The target is a BON domain-containing protein from the Pseudomonas syringae group.

Target sequence: MGLDNLLVIRSKVDIQDIKRLIEEALARSSELDPTRIRICADGDQVKLEGTVHRWRERKAVEHIAWAVPGVKHVENHLLIT

Starting antibody Fv (heavy chain H: and light chain L:, each numbered sequentially; unprefixed residues are the target's): VH: QVQLVQSGAEVKKPGSSVKVSCKASGGTISKYLISWVRQAPGQGLEWMGWINPRSGGTNYAQKFQGRVIITADESSNTAYMELNSLKSEDTAVYYCAKTGDLDAIYNLDLDLFPFDIWGQGTMVTVSS VL: DIVLTQTPLSLPVSLGDQASISCRSSQSLDDSDGDSDLHWYLQKPGQSPKLLIYKVSNRASGVPDRFSGSGSGTDFTLKISRVEAEDLGVYFCSQDLGYRGNTFGAGTKLELK

Predicted structure:
């Protein structure tokens, strides 16, 4: 496999690492339902979609995403229902 | 306990840039969200933006988008705010301020968002 | 955008007076938990702002119990039961939008008559 294949593999792993790390951090909280939250990572940019019940939960999910190493921007599109 | 110590006063000409530093002591800057807030003489407080020093993520107030750059260096335990294309209206005291410990988010301790510690302020004077 | 309107802008007092400062938001600040991210800061002359009250009514560490905060929805109040000389300065209310930033009221200057 050439360098191009290694670069593609590393890029894909970096995206999955950020998404996976955010999902793992969400699972540490007993108050959040990670199944209602979708995480879309594109490089160092993260988009949060889905629903939460409270403003506090919306804040917490964004905090969790920002705390992950390598995250440089978060778009919070979570809706409060 | 944690203190934020800012760089000294600066006098600048219109059109130039300024870079103000904010060094944490008695704690680790990457534990906190660091905001920059300014206050023109005799005026109120105006939020400029924040940085997460751990991730390098930032968000800027719309008024400053395109002119402000907030950075952090974990190895020196210091955050920076750079304001470009200075105008006389940018004459102000510039403060850095921190939230509570961001790791508390895993316990959903969300009382961390107020600015509990502020730097001493840095006067930036823009005059021709 | 949320606008915070403080009244009065200047509040002359005598030491020992009770003082009351209002902060009104353009939109309800209540969240789904009934909590509001409305904070109060005091800036004494020549000093940085300091956190006084967070989440409407919680006193920050070291803040005397003569300070109390109350309110919900759009109307919030800071009260000082007995003004002391060290209480003089400018009081700001602030609304915390989380990672979207912060808004500040214009300030209320508490000063001697």
């Amino acid at each position: 496999m050439g360098l191009d294949n290694l670069l593609v593999i590393r890029s894909k792993v970096d995206i999955q690492d950020i998404k996976r790390l955010i999902e793992e951090a969400l699972a540490r909280s007993s108050e959040l339902d990670p199944t209602r939250i979708r995480i879309c990572a594109d490089g160092d940019q993260v988009k949060l979609e889905g629903t939460v019940h409270r403003w506090r939960e919306r804040k917490a999910v964004e905090h969790i995403a920002w705390a992950v190493p390598g995250v440089k921007h978060v778009e919070n599109h979570l809706l409060i229902t | 306990q944690v203190q934020l110590v800012q760089s000294g006063a600066e006098v600048k000409k219109p059109g130039s840039s300024v870079k103000v530093s904010c060094k944490a002591s008695g704690g680790t800057i990457s534990k906190y969200l660091i905001s920059w807030v300014r206050q023109a003489p005799g005026q109120g407080l105006e939020w400029m933006g924040w940085i997460n020093p751990r991730s390098g993520g930032t968000n800027y107030a719309q008024k400053f988008q395109g002119r402000v750059i907030i950075t952090a260096d974990e190895s020196s335990n210091t955050a920076y705010m750079e304001l470009n294309s200075l105008k006389s209206e940018d004459t102000a005291v510039y403060y850095c301020a921190k939230t509570g410990d961001l790791d508390a988010i895993y316990n959903l301790d969300l009382d961390l968002f107020p600015f509990d510690i502020w730097g001493q302020g840095t006067m930036v004077t823009v005059s021709s | 955008d949320i606008v915070l309107t403080q009244t009065p802008l200047s509040l002359p007092v005598s030491l020992g007076d009770q003082a009351s400062i209002s902060c009104r938001s353009s939109q309800s600040l209540d969240d789904s938990d009934g909590d509001s991210d409305l904070h109060w800061y005091l800036q004494k002359p020549g000093q940085s702002p300091k956190l006084l009250i967070y989440k409407v009514s919680n006193r920050a560490s070291g803040v005397p119990d003569r300070f109390s905060g109350s309110g919900s929805g759009t109307d919030f109040t800071l009260k000082i039961s007995r003004v002391e000389a060290e209480d003089l300065g400018v009081y700001f209310c602030s609304q915390d939008l989380g990672y979207r930033g912060n808004t500040f009221g214009a300030g209320t200057k508490l000063e001697l008559k």

All structures and outcomes here come from computed predictions, with no affinity measured.

The first step combines H:S55D with H:L108I, and the pair is computed to be unfavorable. In the starting design, H:S55 in CDR-H2 hydrogen-bonds to the backbone of target V71, while H:L108 in CDR-H3 rests against target E31 and L32 and bonds to R56 through its own backbone. The variant cannot be placed reliably, so neither substitution can be singled out.

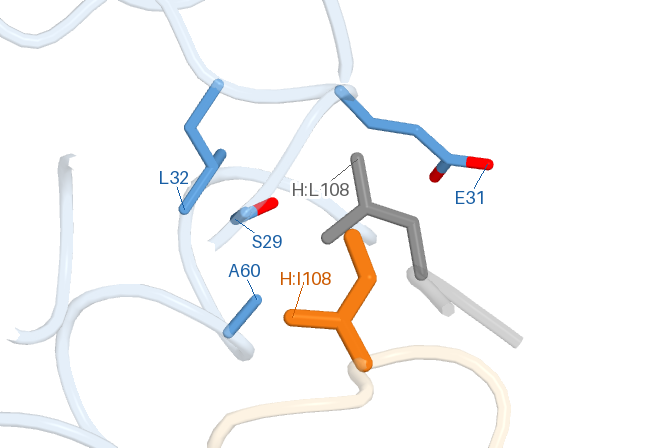
H:L108I beside target S29, E31, L32 and A60, with the old side chain in gray, the new one in orange and target residues in blue. Here and below, any dashes link polar atoms that lie close in one sampled model; a bond that most other predictions lack is treated as absent in the text.

Next come H:N107P and H:L112F, both in CDR-H3, for a predicted gain. H:F112 lies against the target histidine H63 as the leucine did, now offering ring against ring. H:107 makes no steady contact either way, though proline may stiffen the loop. Nearby, H:L102 gains a backbone hydrogen bond to H63 and H:L110 leaves A60. Either substitution could be responsible, and both enter the working design.

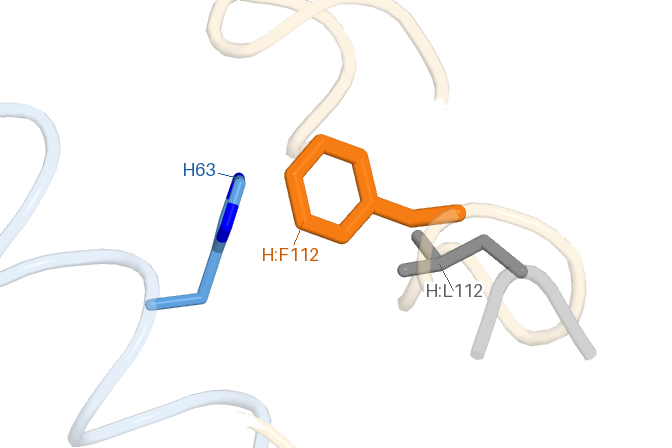
H:L112F next to target H63.

H:G57T with L:D37A is inferior by the score. In CDR-H2, threonine reaches K72, which glycine only grazed. In CDR-L1, alanine gives up the aspartate's salt bridge to K59, and the binder shifts on the target. The missing charge pair is a plausible cause, although the added bulk at H:57 may also matter.

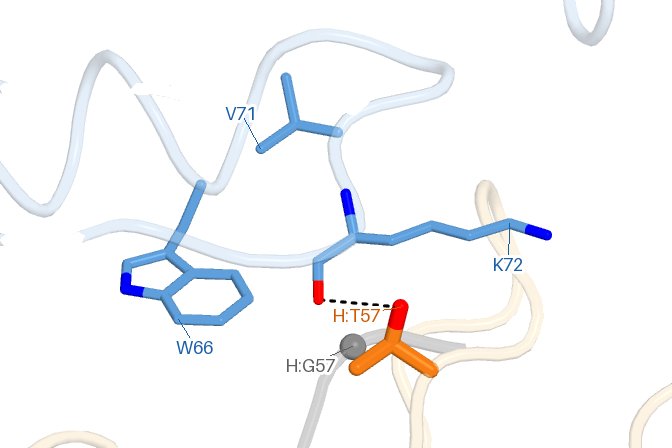
H:G57T near target W66, V71 and K72.

Pairing H:I105S with L:Y99T brings a large predicted loss. H:I105 in CDR-H3 sat against H63, and L:Y99 in CDR-L3 spanned E62, H63 and W66 while hydrogen-bonding to H63. No reliable binding mode remains. Both replacements are small and polar, which probably leaves this face of the target's helix poorly covered.

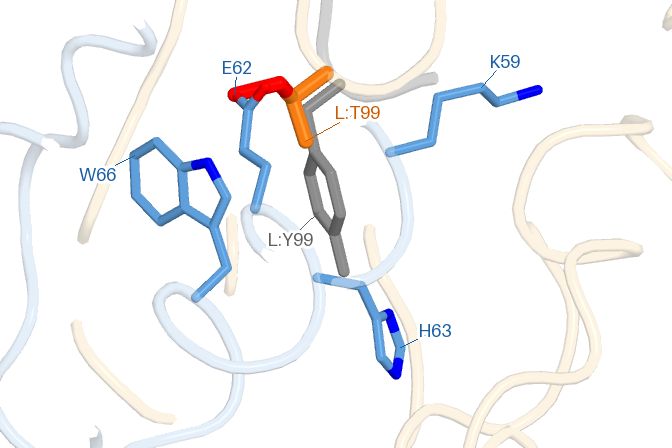
L:Y99T with target K59, E62, H63 and W66.

H:G57D together with L:Y99F is also far inferior by the score. Phenylalanine keeps the ring but lacks the hydroxyl needed to bond with H63, while aspartate puts bulk and charge where glycine lay close to V71 and K72. With no dependable model of the complex, the two effects cannot be separated.

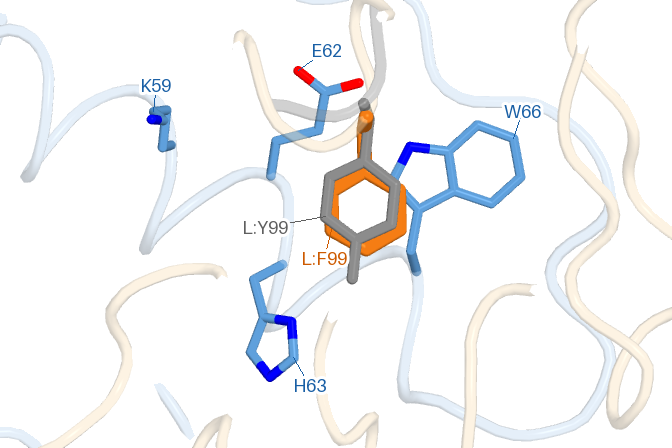
L:Y99F laid onto the earlier design's pose, near target K59, E62, H63 and W66.

On its own, L:D37G is predicted to impair binding. The salt bridge to K59 disappears, and glycine makes no lasting contact in its place. CDR-H3 also rearranges, with H:L102 and H:L110 meeting H63 as H:F112 leaves it. This suggests that the aspartate is useful, though glycine may also loosen CDR-L1.

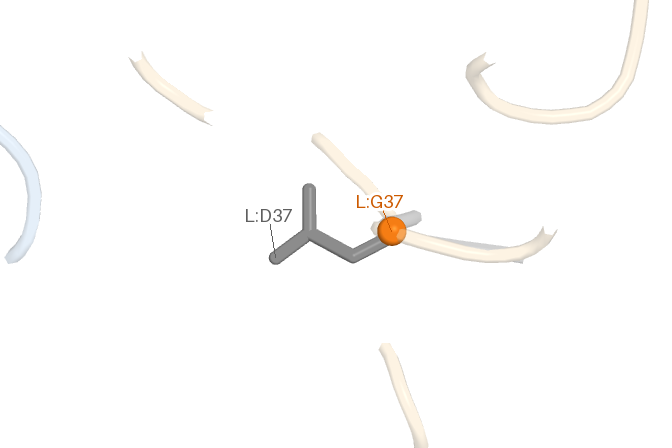
L:D37G, with the old binder laid onto the new pose and no target residue close enough to draw.

The following step, L:D37M plus L:G98H, is computed to be unfavorable. Methionine only brushes K59, while the new histidine in CDR-L3 settles against it. L:R100 gains a salt bridge to E62, and L:D33 loses its packing on R54. The new contacts apparently do not make up for leaving K59 without its acidic partner.

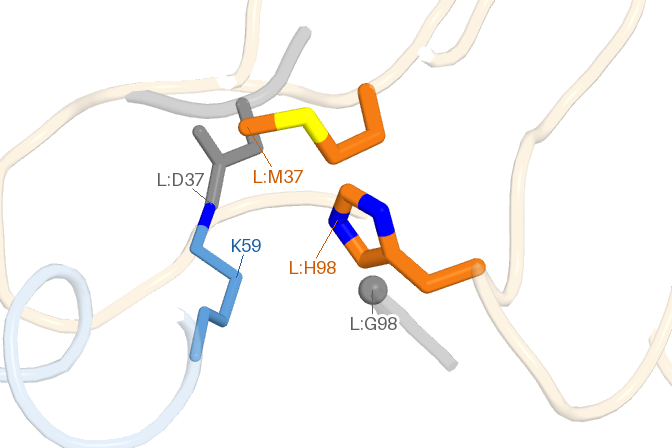
L:D37M and L:G98H around target K59.

H:L108F is predicted to improve binding. The leucine had been resting on E31 and A60, whereas the phenylalanine only skims E31 and R56, so its own contacts do not explain the result. The benefit may be indirect, since H:L102 now reaches A67, although H:Y106 lets go of S29. The working design takes on H:F108.

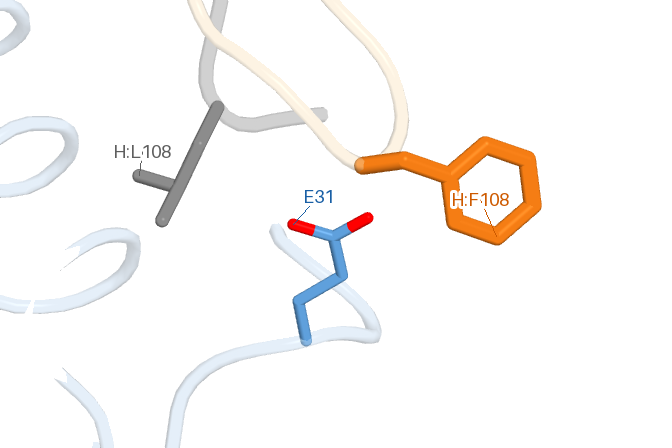
H:L108F near target E31, with the old binder laid onto the new pose.

With H:R54G and L:D37E, the predicted loss is large. H:R54 in CDR-H2 hydrogen-bonded to the A67 backbone and lay along P69, but glycine keeps only a faint touch on P69. The binder shifts, and H:S55 loses its packing on G70 and V71. Since L:E37 preserves the salt bridge to K59, the missing arginine is the likelier cause, though glutamate's extra length could contribute.

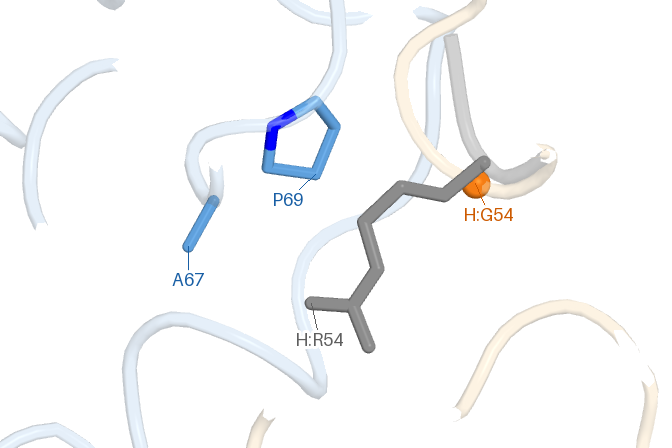
H:R54G beside target A67 and P69.

H:S55Y is computed to be strongly unfavorable. The serine nestled against G70 and V71, with its hydroxyl bonded to the V71 backbone, and the tyrosine variant finds no convincing placement. A hydrogen bond to backbone demands a close approach, for which a large ring probably leaves no room.

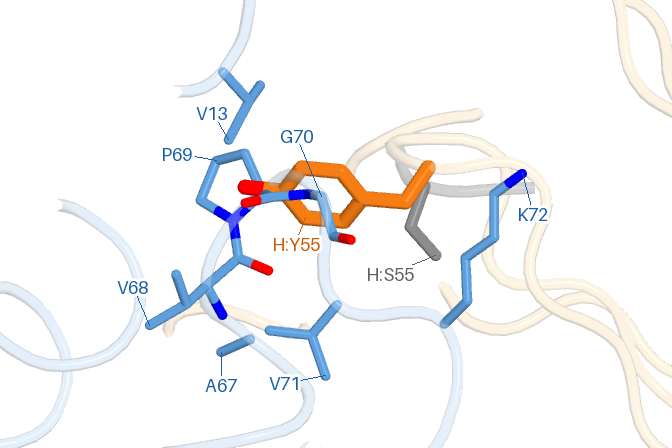
H:S55Y laid onto the earlier design's pose, by the target stretch from A67 to K72.

H:F108A gives a predicted loss. Alanine retains only a slight touch on R56, and as the binder moves, H:L102 leaves A67 and H:D109 loses a salt bridge to R56. Despite its sparse contacts, the phenylalanine may help hold CDR-H3 in a useful shape.

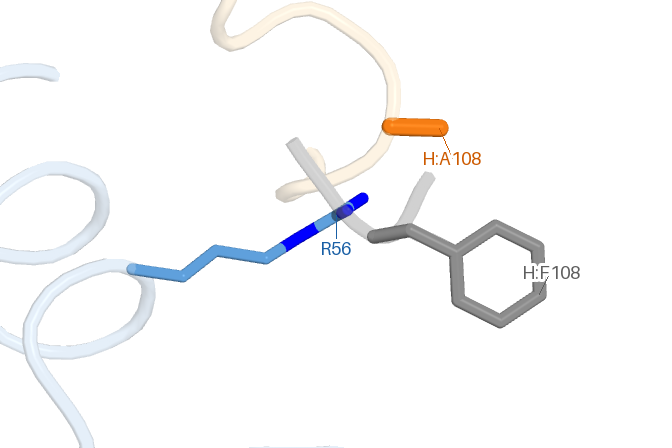
H:F108A near target R56, with the old binder laid onto the new pose.

In CDR-L1, L:D33N is far inferior by the score. The aspartate sat against W55, whereas asparagine only grazes the flanking R54 and R56. The binder shifts, and distant CDR-H2 loses its bond to A67 and its packing on G70 and V71. The two side chains are similar in size, which points to the negative charge as valuable near these arginines.

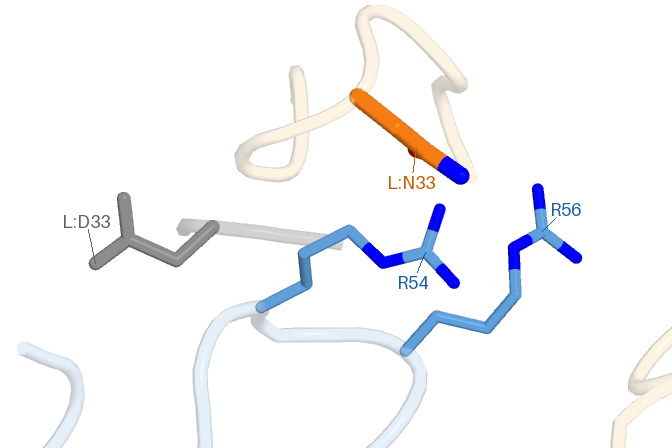
L:D33N near target R54 and R56, with the old binder laid onto the new pose.

At the same position, L:D33Y is predicted to impair binding sharply. Tyrosine lies against R54 instead of W55, and H:L102 loses touch with A67. An aromatic ring can stack on arginine, but here that seems a poor exchange for a compact acid.

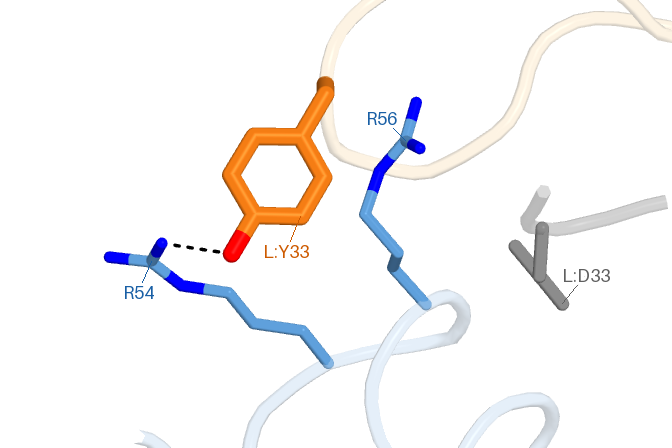
L:D33Y near target R54 and R56, with the old binder laid onto the new pose.

A large predicted loss follows L:D96W in CDR-L3. The aspartate was only just in touch with K59, and tryptophan makes no steady target contact. The binder repositions, costing H:R54 and H:L102 their holds on A67. The bulky ring may disturb the neighboring loops, and it also removes a negative charge near the lysine.

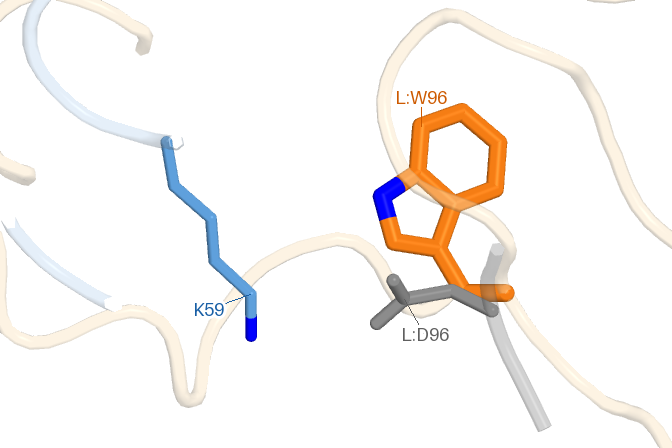
L:D96W near target K59.

H:G57V is computed to be highly unfavorable. Valine gains packing on W66 and K72, but the binder shifts and H:S55 loses both its fit against G70 and V71 and its hydrogen bond to V71. The branched side chain probably wedges CDR-H2 away from the target, so a local gain in contact costs an anchor nearby.

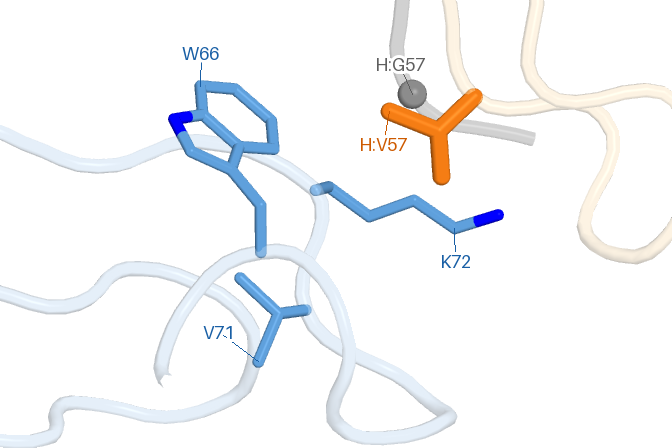
H:G57V among target W66, V71 and K72.

Tried alone, H:S55D is far inferior by the score. Aspartate still touches G70 and bonds to the V71 backbone, but it no longer packs against V71. The complex shifts, and H:L102 loses its contacts with H63 and A67. Keeping the hydrogen bond is not enough, and the site appears to need serine's small, neutral side chain.

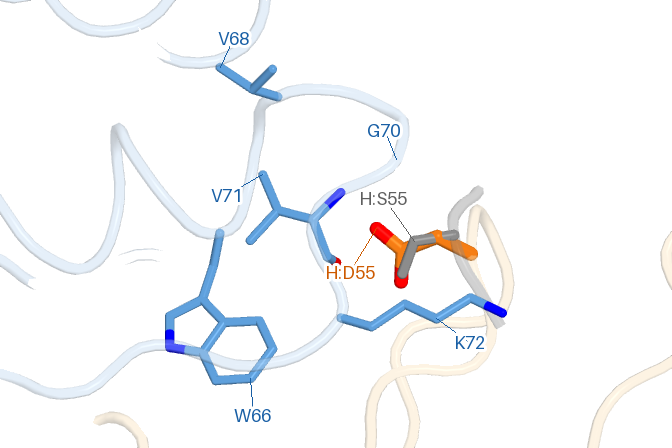
H:S55D with target W66, V68, G70, V71 and K72.

H:N52I with H:G57A, both in CDR-H2, yields a predicted gain. Isoleucine trades the asparagine's hydrogen bond to the W66 backbone for nonpolar packing on that residue. Alanine reaches W66 and K72 as valine did, yet H:S55 keeps its bond to V71. L:D33 also gains hydrogen bonds to the backbone of W55 and R56. Better coverage of W66 is a plausible explanation, though the credit cannot be divided. Both substitutions are kept.

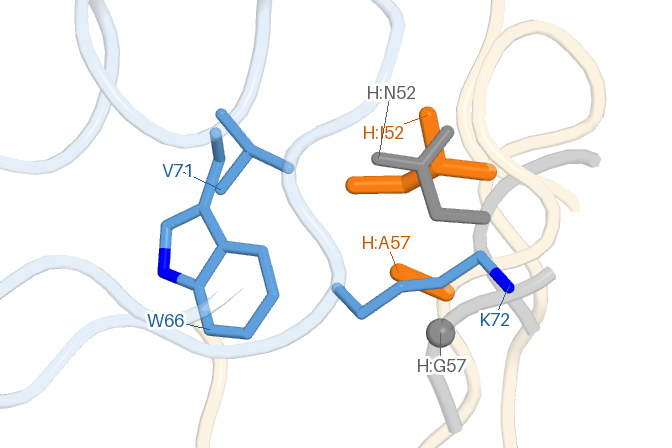
H:G57A and H:N52I near target W66, V71 and K72.

This working design is the best overall. It carries H:N52I, H:G57A, H:N107P, H:L108F and H:L112F, has a confidently modeled interface, and is far superior to the start by the score.

Final sequence: VH: QVQLVQSGAEVKKPGSSVKVSCKASGGTISKYLISWVRQAPGQGLEWMGWIIPRSGATNYAQKFQGRVIITADESSNTAYMELNSLKSEDTAVYYCAKTGDLDAIYPFDLDFFPFDIWGQGTMVTVSS VL: DIVLTQTPLSLPVSLGDQASISCRSSQSLDDSDGDSDLHWYLQKPGQSPKLLIYKVSNRASGVPDRFSGSGSGTDFTLKISRVEAEDLGVYFCSQDLGYRGNTFGAGTKLELK

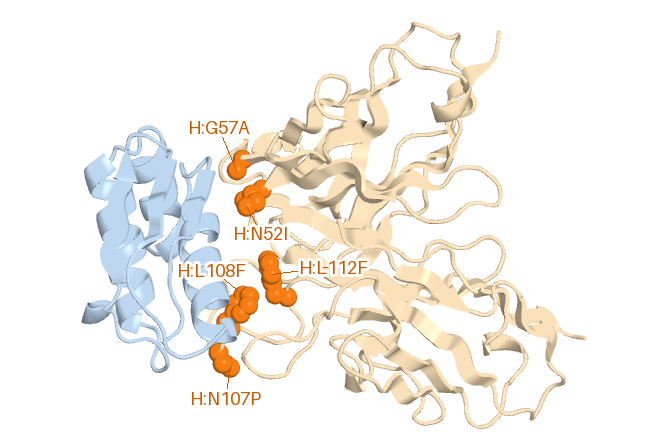
The final complex, with the target in pale blue, the binder in pale orange and side chains that differ from the start as orange spheres.

The predictions favor nonpolar and aromatic cover over the target's helix from K59 to A67. In the final model, H:W50, H:I52 and H:A57 surround W66, while H:F108, H:F112 and L:Y99 meet H63, with the tyrosine adding a hydrogen bond. H:L102, H:I105 and H:F113 extend this cover to A67, I64 and K59.

At one edge, the predictions favor side chains that bond to exposed target backbone: arginine at H:54 for A67 and a small serine at H:55 for V71. At the other, they favor acids facing basic residues, with L:D33 by R54 and R56, and L:D37 paired with K59.

They argue against neutralizing those acids, removing the H:54 arginine, enlarging H:55 or L:96, going beyond alanine at H:57, or shrinking H:108. Extra contact at one position is a poor trade when it pulls the binder off its other anchors.